# Fitting a nanobody to a helix and strand of a ketosteroid isomerase homolog

The site on this bacterial ketosteroid isomerase homolog posed a mixed chemical problem. A helix presented acidic and basic side chains close together, while a neighboring strand interleaved glutamates with hydrophobic residues. A binder had to cover the nonpolar surface while leaving the charged and polar groups with suitable partners.

Target sequence: MGRGIDVVHTFWERVWQGLDYDAIDELVAEDFVLITGGQRIESRPAFKKWAEGFGSGFDDLTFEVVESFENHDGSRVCSLWRLTGRNNGAFGTEPDGQPIEMSGTAVWIVGEDGKLRSNKVERNAFEVYQQLTTSN

Starting nanobody: QVQLVETGGGLVQPGGSLKLSCAASGSTVSRFIMGWYRQAPGKQRELVATMFSEGATKSEDSVKGRFTISRDNAKNTVYLQMNSLKPEDTAVYYCNAKTMFGGIRDYWGQGTQVTVSS

Co-folded model of the target and the binder:
Amino acid sequence: MGRGIDVVHTFWERVWQGLDYDAIDELVAEDFVLITGGQRIESRPAFKKWAEGFGSGFDDLTFEVVESFENHDGSRVCSLWRLTGRNNGAFGTEPDGQPIEMSGTAVWIVGEDGKLRSNKVERNAFEVYQQLTTSN
Amino acid sequence: QVQLVETGGGLVQPGGSLKLSCAASGSTVSRFIMGWYRQAPGKQRELVATMFSEGATKSEDSVKGRFTISRDNAKNTVYLQMNSLKPEDTAVYYCNAKTMFGGIRDYWGQGTQVTVSS
């Protein structure tokens, strides 16, 4: 593993582009914290379960890193990303195959040991949820 | 701009082995998620193995333990070692390169036929 940004890009590639959730065991600290849309998910096992569940809400999931940058020592990394897929129950909605396009910003803390320690994510989930529940 | 050429397909008996090669030009294979896919007649194309840019690999359940993807960066080539071949492995095998940045782009080779038959 190289710089903090390199670890984050490995995570994006393995987990969301390759749907290889076992990478979480390799890249993520035991006491990891995800903060996403008002939820707090604590621990590596809980995060892995959450990721598997989140990903299962989409068919044909694609994931693009639009931009990334890091602070001077790589302890903080920010990525802008875009996700597309077809609705298979995303956000607890009816799995109706509607196309989804979602974007977000993730801010990571990377530990001195090169492990991912936290991620705070904001995404346009409200707009997506409204589309999935009020559009036909 | 990436061009992928698969070689190594052919006719083989059940239980036999083949090694497929995917030679890349126009960019280095280590910049991509490299994959092997296959498509049997009348079926949808399916992923069989993945090489991530940093070197980790994954074989899908249908071929786990029998097929292994590997990479030679000096030759800019990705391989699929196929062992214990079965008739149901008969398909056209395609090499794929996927980008992470600049929009999602797939680059595909033309495919190489693998036929497992007595």

All structures and binding outcomes here were predicted, with no experimental measurement behind them. Numbering ran sequentially along each chain and followed no antibody convention.

In the starting model, the nanobody's CDR1 and CDR2 loops met the helix, and CDR3 reached the strand. A script chose the mutations, and each mutant was built on and compared with the best design so far, called the baseline. Mutated residues always belonged to the binder, and their contact partners to the target.

## S53H/F101Y

Binder Ser53 hydrogen-bonded to target Glu13 through both backbone and side chain, and Phe101 rested against His9 and Val65. Computed binding went down sharply, and no reliable pose emerged. Histidine may have been too bulky for serine's place, or the tyrosine hydroxyl may have lacked a partner.

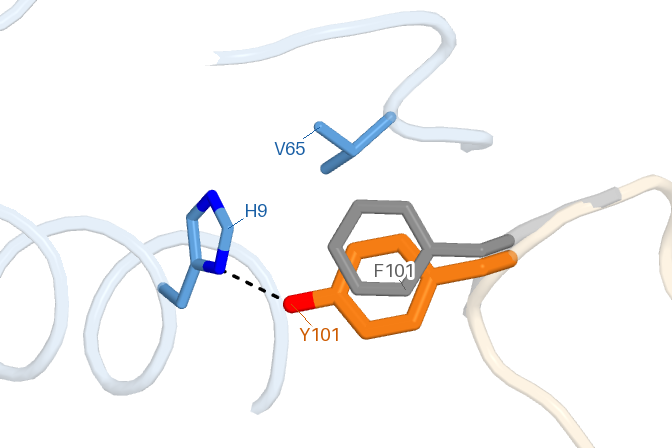
F101Y is shown near target His9 and Val65, with the old side chain gray, the new one orange and target residues blue. Throughout, dashed lines are the polar contacts of just the one model drawn; the text goes by what most predictions agree on, which may be fewer bonds.

## I33Y/F52T/A56Y/M100Q

Ile33 touched target Glu13 and Gln17, Phe52 covered Glu13, Arg14, Gly18 and Asp20, and Ala56 met Arg14. Met100 lay against His9 and Val65, sharing a backbone hydrogen bond with the latter. The mutant was far inferior by the score and could not be placed with confidence. Trading two hydrophobic side chains for polar ones plausibly weakened packing, although the new tyrosines could also have crowded the helix.

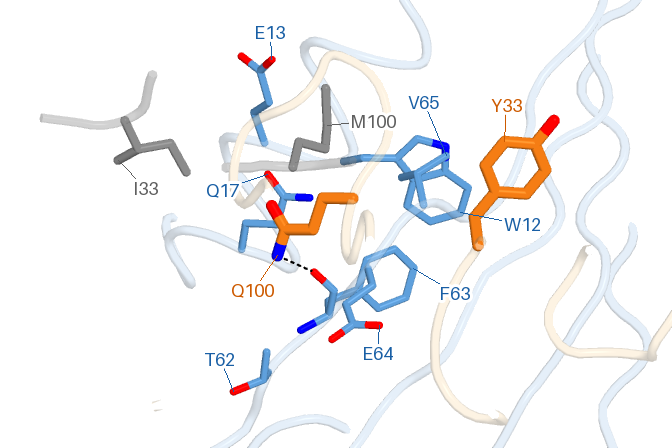
M100Q and I33Y are shown with target residues including Glu13, Gln17 and Val65.

## S53N/G103W

Ser53 held target Glu13, while the backbone of Gly103 hydrogen-bonded to Glu64. This pair sent computed binding steeply down. With no dependable pose, the cause remained uncertain, but tryptophan may have demanded room that a glycine position could not offer.

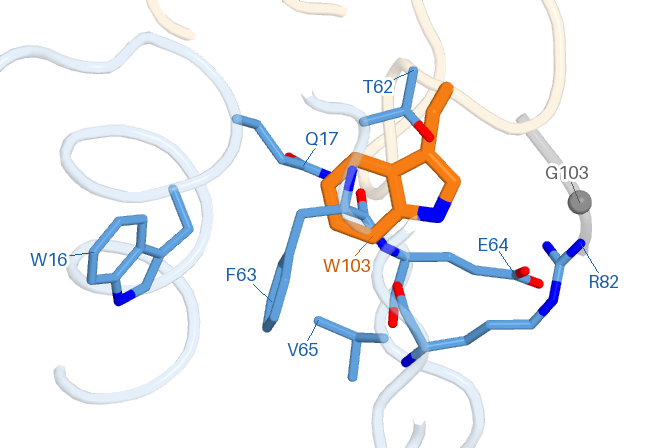
G103W is overlaid on the earlier pose, near target residues including Trp16, Glu64 and Arg82.

## F52L/E54F/F101L/G102P

Phe52 covered the helix, and Glu54 touched target Thr10 and formed a salt bridge with Arg14, close to the like-charged Glu13. Phe101 contacted His9 and Val65, while Gly102 grazed Glu64. By the score, the result was greatly inferior. Its placement was unresolved, leaving the removed charge, the replaced rings and proline's backbone constraint all as possible causes.

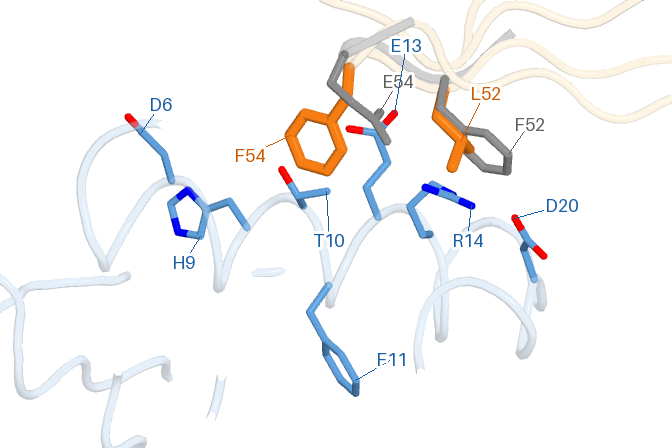
E54F and F52L are overlaid on the earlier pose, near target residues including Thr10, Glu13 and Arg14.

## F101G/I104Y

Phe101 sat against target His9 and Val65, and Ile104 against Thr62 and Glu64. Computed binding fell a long way, with no trustworthy arrangement of the complex. Glycine probably removed useful packing and loosened CDR3, though the larger tyrosine could have contributed.

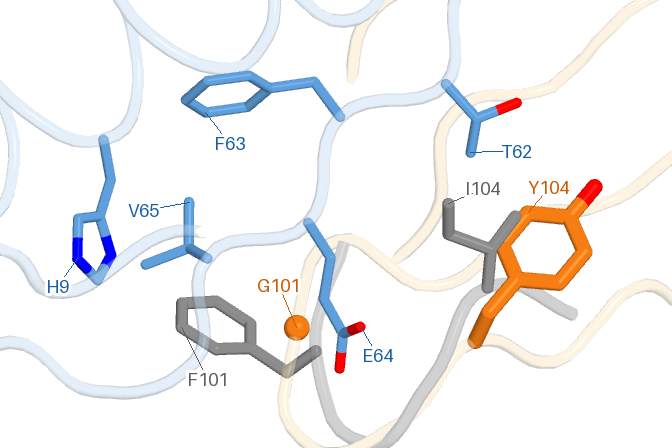
I104Y and F101G are shown with target His9 and Thr62 through Val65.

## F52R/T99D

Phe52 lay across a target patch that included Arg14, whereas Thr99 only brushed Gln17. The mutant proved far inferior by the score and gave no convincing pose. Arginine at position 52 may have been repelled by Arg14, and aspartate added negative charge near an already acidic site.

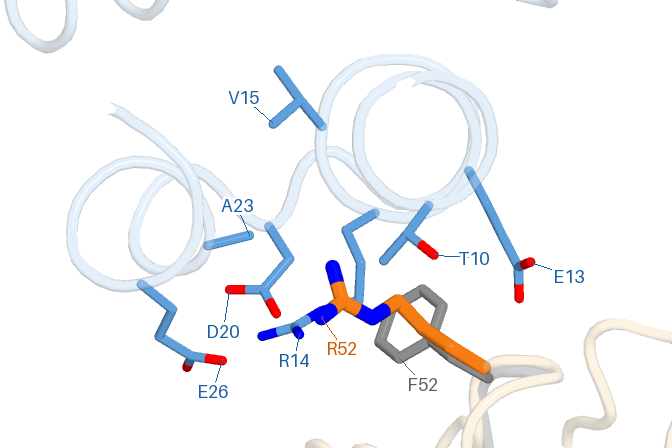
F52R is overlaid on the earlier pose, near target residues including Glu13, Arg14 and Asp20.

## A56R/G103T

Ala56 rested on target Arg14, and Gly103 offered its backbone to Glu64. A large drop in computed binding followed. No contacts could be assigned reliably, but arginine facing arginine was a plausible liability, as was a branched residue replacing flexible glycine.

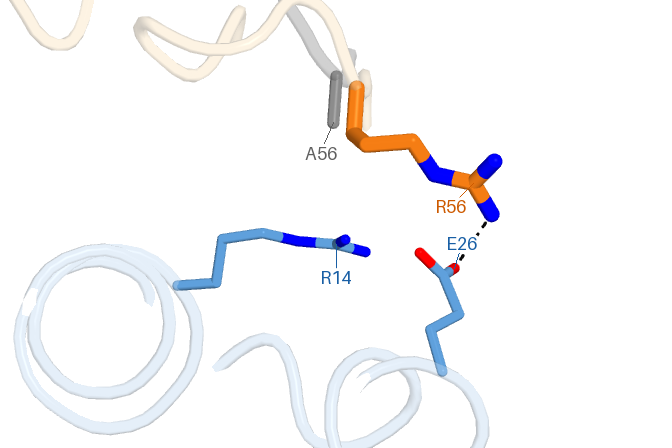
A56R is shown with target Arg14 and Glu26.

## I33V/F52W

Ile33 contacted target Glu13 and Gln17, beside the patch covered by Phe52. Although both mutations were conservative, the mutant was much inferior by the score. Its pose was uncertain. Shape may have mattered as much as hydrophobicity, with valine too short or tryptophan too broad.

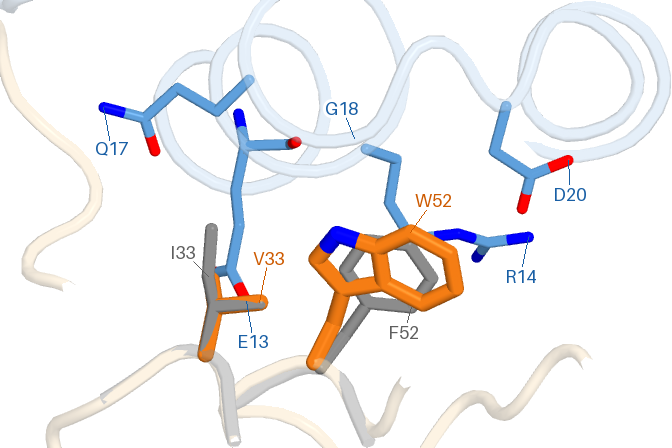
F52W and I33V are overlaid on the earlier pose, with target Glu13, Arg14, Gln17, Gly18 and Asp20.

## M100I/R105K

Met100, still in the starting design, touched target His9 and Val65 and bonded to the Val65 backbone. Arg105 had no persistent target contact. Computed binding went up greatly, and this mutant became the baseline.

Ile100 kept the backbone bond and now nestled against Trp12, Glu13, Gln17 and Val65. Its branched, less flexible side chain probably fitted better between helix and strand. Lys105 made no lasting contact, so position 100 was the likelier explanation, but neither mutation was tested alone.

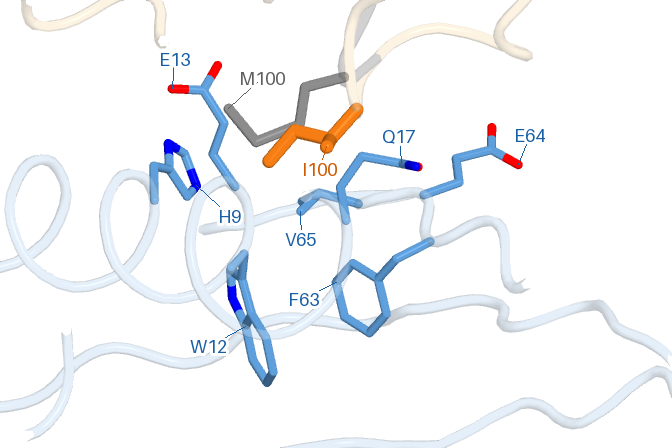
M100I is shown with target residues including His9, Trp12, Glu13, Gln17 and Val65.

## F32Y/E54D/T99H/G102R

In this baseline, Phe32 and Thr99 had no stable target partners, and Gly102 only skimmed Glu64. Glu54 touched Thr10 and paired with Arg14, but sat near Glu13. The mutant was superior by the score, and all four mutations were carried forward.

Asp54 preserved the Thr10 contact and the salt bridge without the close approach to Glu13, suggesting that a shorter acid eased repulsion. Arg102 formed a salt bridge with Glu64 and a backbone hydrogen bond with Val65, and touched Val66 and the like-charged Arg82. Tyr32 and His99 made no steady contacts. Elsewhere, binder Ile100 gained target Phe63, while Gly103 lost its bond to Glu64. Better charge placement and firmer strand pairing could both have helped.

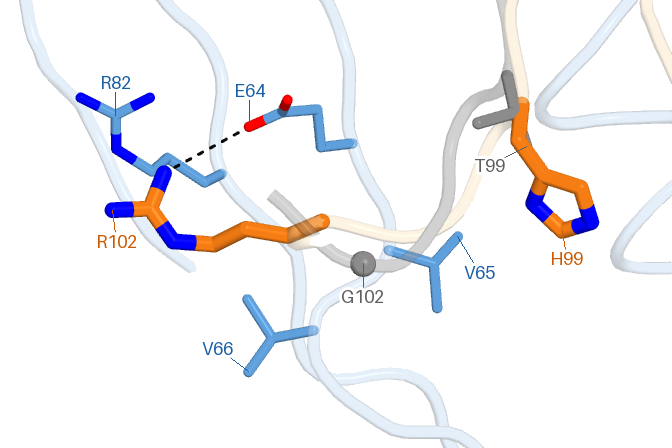
G102R and T99H are shown with target Glu64, Val65, Val66 and Arg82.

## H99Y/R102Y

His99 lacked a regular target contact, while Arg102 engaged Glu64, Val65 and Val66 and lay against Arg82. Computed binding went up, making this mutant the baseline.

Tyr102 retained the backbone bond to Val65 and lay along Val66 and Glu67, whereas Tyr99 found no consistent partner. Binder Gly103 regained its bond to Glu64, Ile104 packed against that same glutamate, and Phe101 reached Glu13, although Ile100 lost its packing on Val65. Relief from repulsion by Arg82, together with these adjustments, may have outweighed the lost salt bridge.

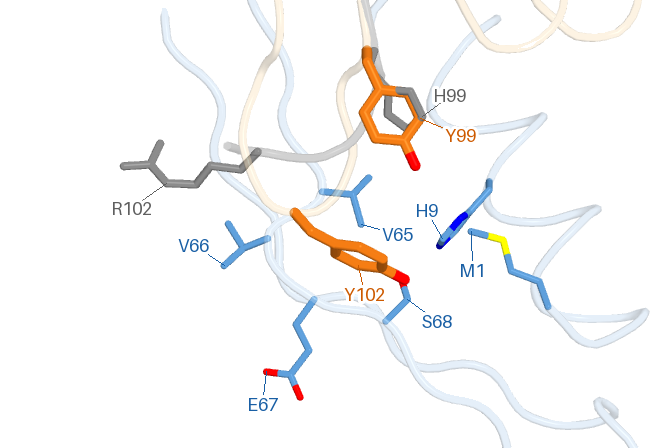
R102Y and H99Y are shown with the old binder overlaid on the new pose, near target residues including Val65, Val66 and Glu67.

## F52Y/Y102G

Phe52 spanned target Glu13, Arg14, Gly18 and Asp20, while Tyr102 bonded to Val65 and covered Val66 and Glu67. By the score, this mutant was inferior, and the baseline stood.

Tyr52 kept only Glu13 and Arg14. Binder Asp54 lost its salt bridge, and Lys58 lost hydrogen bonds to the backbone of target Gly18 and Leu19. Gly102 preserved the Val65 bond but gave up the packing, while Ile104 gained Thr62. The added hydroxyl may have displaced CDR2, though its effect could not be separated from removal of the ring at 102.

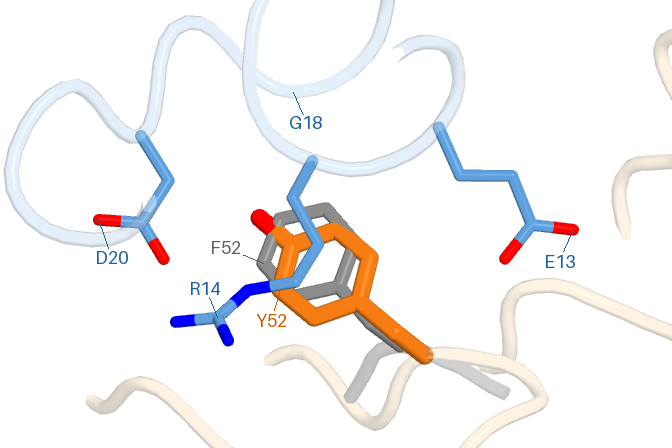
F52Y is shown with target Glu13, Arg14, Gly18 and Asp20.

## F52A/I100K

Phe52 covered the helix and adjoining loop, and Ile100 sat among target Trp12, Glu13, Gln17 and Phe63 while bonding to Val65. Computed binding dropped heavily, and the complex had no credible pose. Alanine presumably left a gap, and lysine would have brought a charge into partly aromatic surroundings.

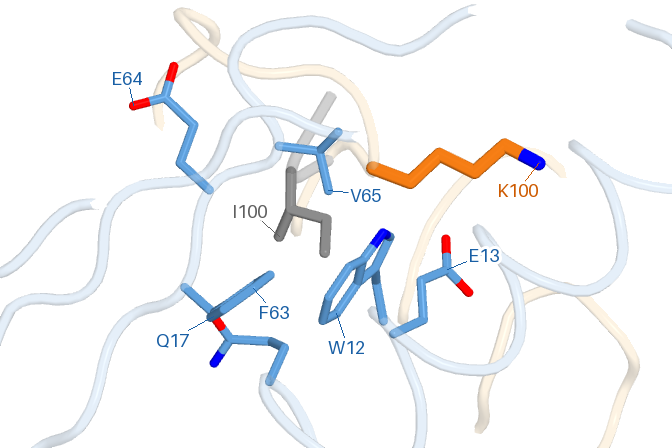
I100K is overlaid on the earlier pose, near target residues including Trp12, Glu13 and Phe63.

## F52N/D54L/A56E/F101T

Phe52, Asp54 and Ala56 all met target Arg14, the aspartate through a salt bridge, and Phe101 touched His9, Glu13 and Val65. The combination was far inferior by the score. No firm pose was available to explain this, but removing two rings and the salt-bridging aspartate probably cost more than a new glutamate could recover.

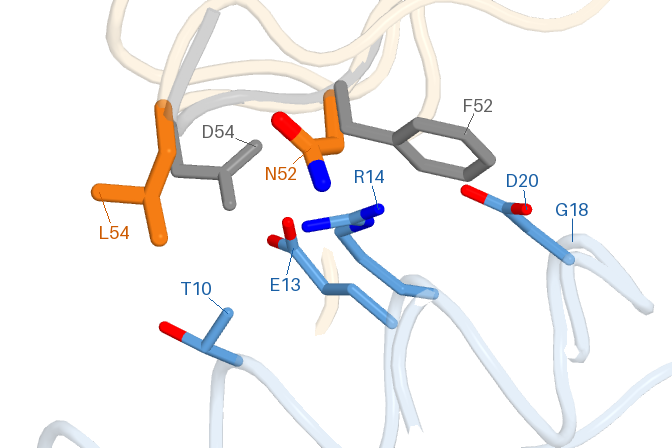
F52N and D54L are overlaid on the earlier pose, with target Thr10, Glu13, Arg14, Gly18 and Asp20.

## F52I/D54G/F101P/Y102A

Phe52 and Asp54 held the region around target Arg14, Phe101 bridged helix and strand, and Tyr102 lay on Val66 and Glu67. Computed binding went far down, leaving the baseline unchanged. The binder could not be positioned reliably, plausibly because CDR2 and CDR3 lost contact surface together.

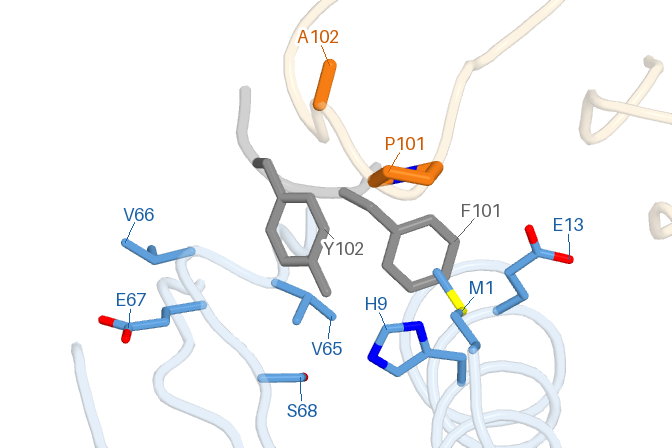
Y102A and F101P are overlaid on the earlier pose, near target residues including His9, Val65, Val66 and Glu67.

## The resulting design and the target's preferences

The best design was the H99Y/R102Y mutant, which carried F32Y/E54D/T99Y/M100I/G102Y/R105K relative to the start. It was far superior to the starting nanobody by the score, and its interface was predicted with confidence.

Final sequence: QVQLVETGGGLVQPGGSLKLSCAASGSTVSRYIMGWYRQAPGKQRELVATMFSDGATKSEDSVKGRFTISRDNAKNTVYLQMNSLKPEDTAVYYCNAKYIFYGIKDYWGQGTQVTVSS

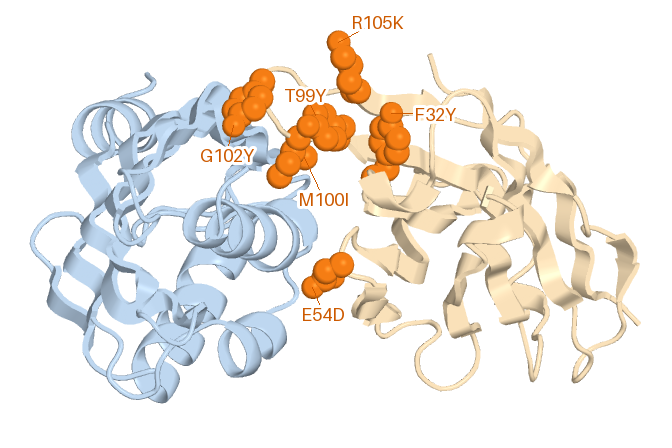
The whole final complex is shown with the target pale blue, the binder pale orange and side chains that differ from the start as orange spheres.

At the helix, the predictions favored phenylalanine at binder position 52, a short acid at 54 facing target Arg14, and serine at 53 bonding to Glu13, supported by binder Ile33, Ala56 and Lys58. In CDR3, they favored a branched hydrophobic residue at 100, phenylalanine at 101, tyrosine at 102 and glycine at 103, with the backbones of 100 and 102 paired to target Val65. Positions 32, 99 and 105 showed no steady direct role.

Because mutations always came in groups, these preferences remained inferences. The predictions argued against replacing Phe52 or Phe101, even with other aromatics, against enlarging positions 53, 56 or 103, against polar side chains at 100, and against removing the acid or adding positive charge beside target Arg14.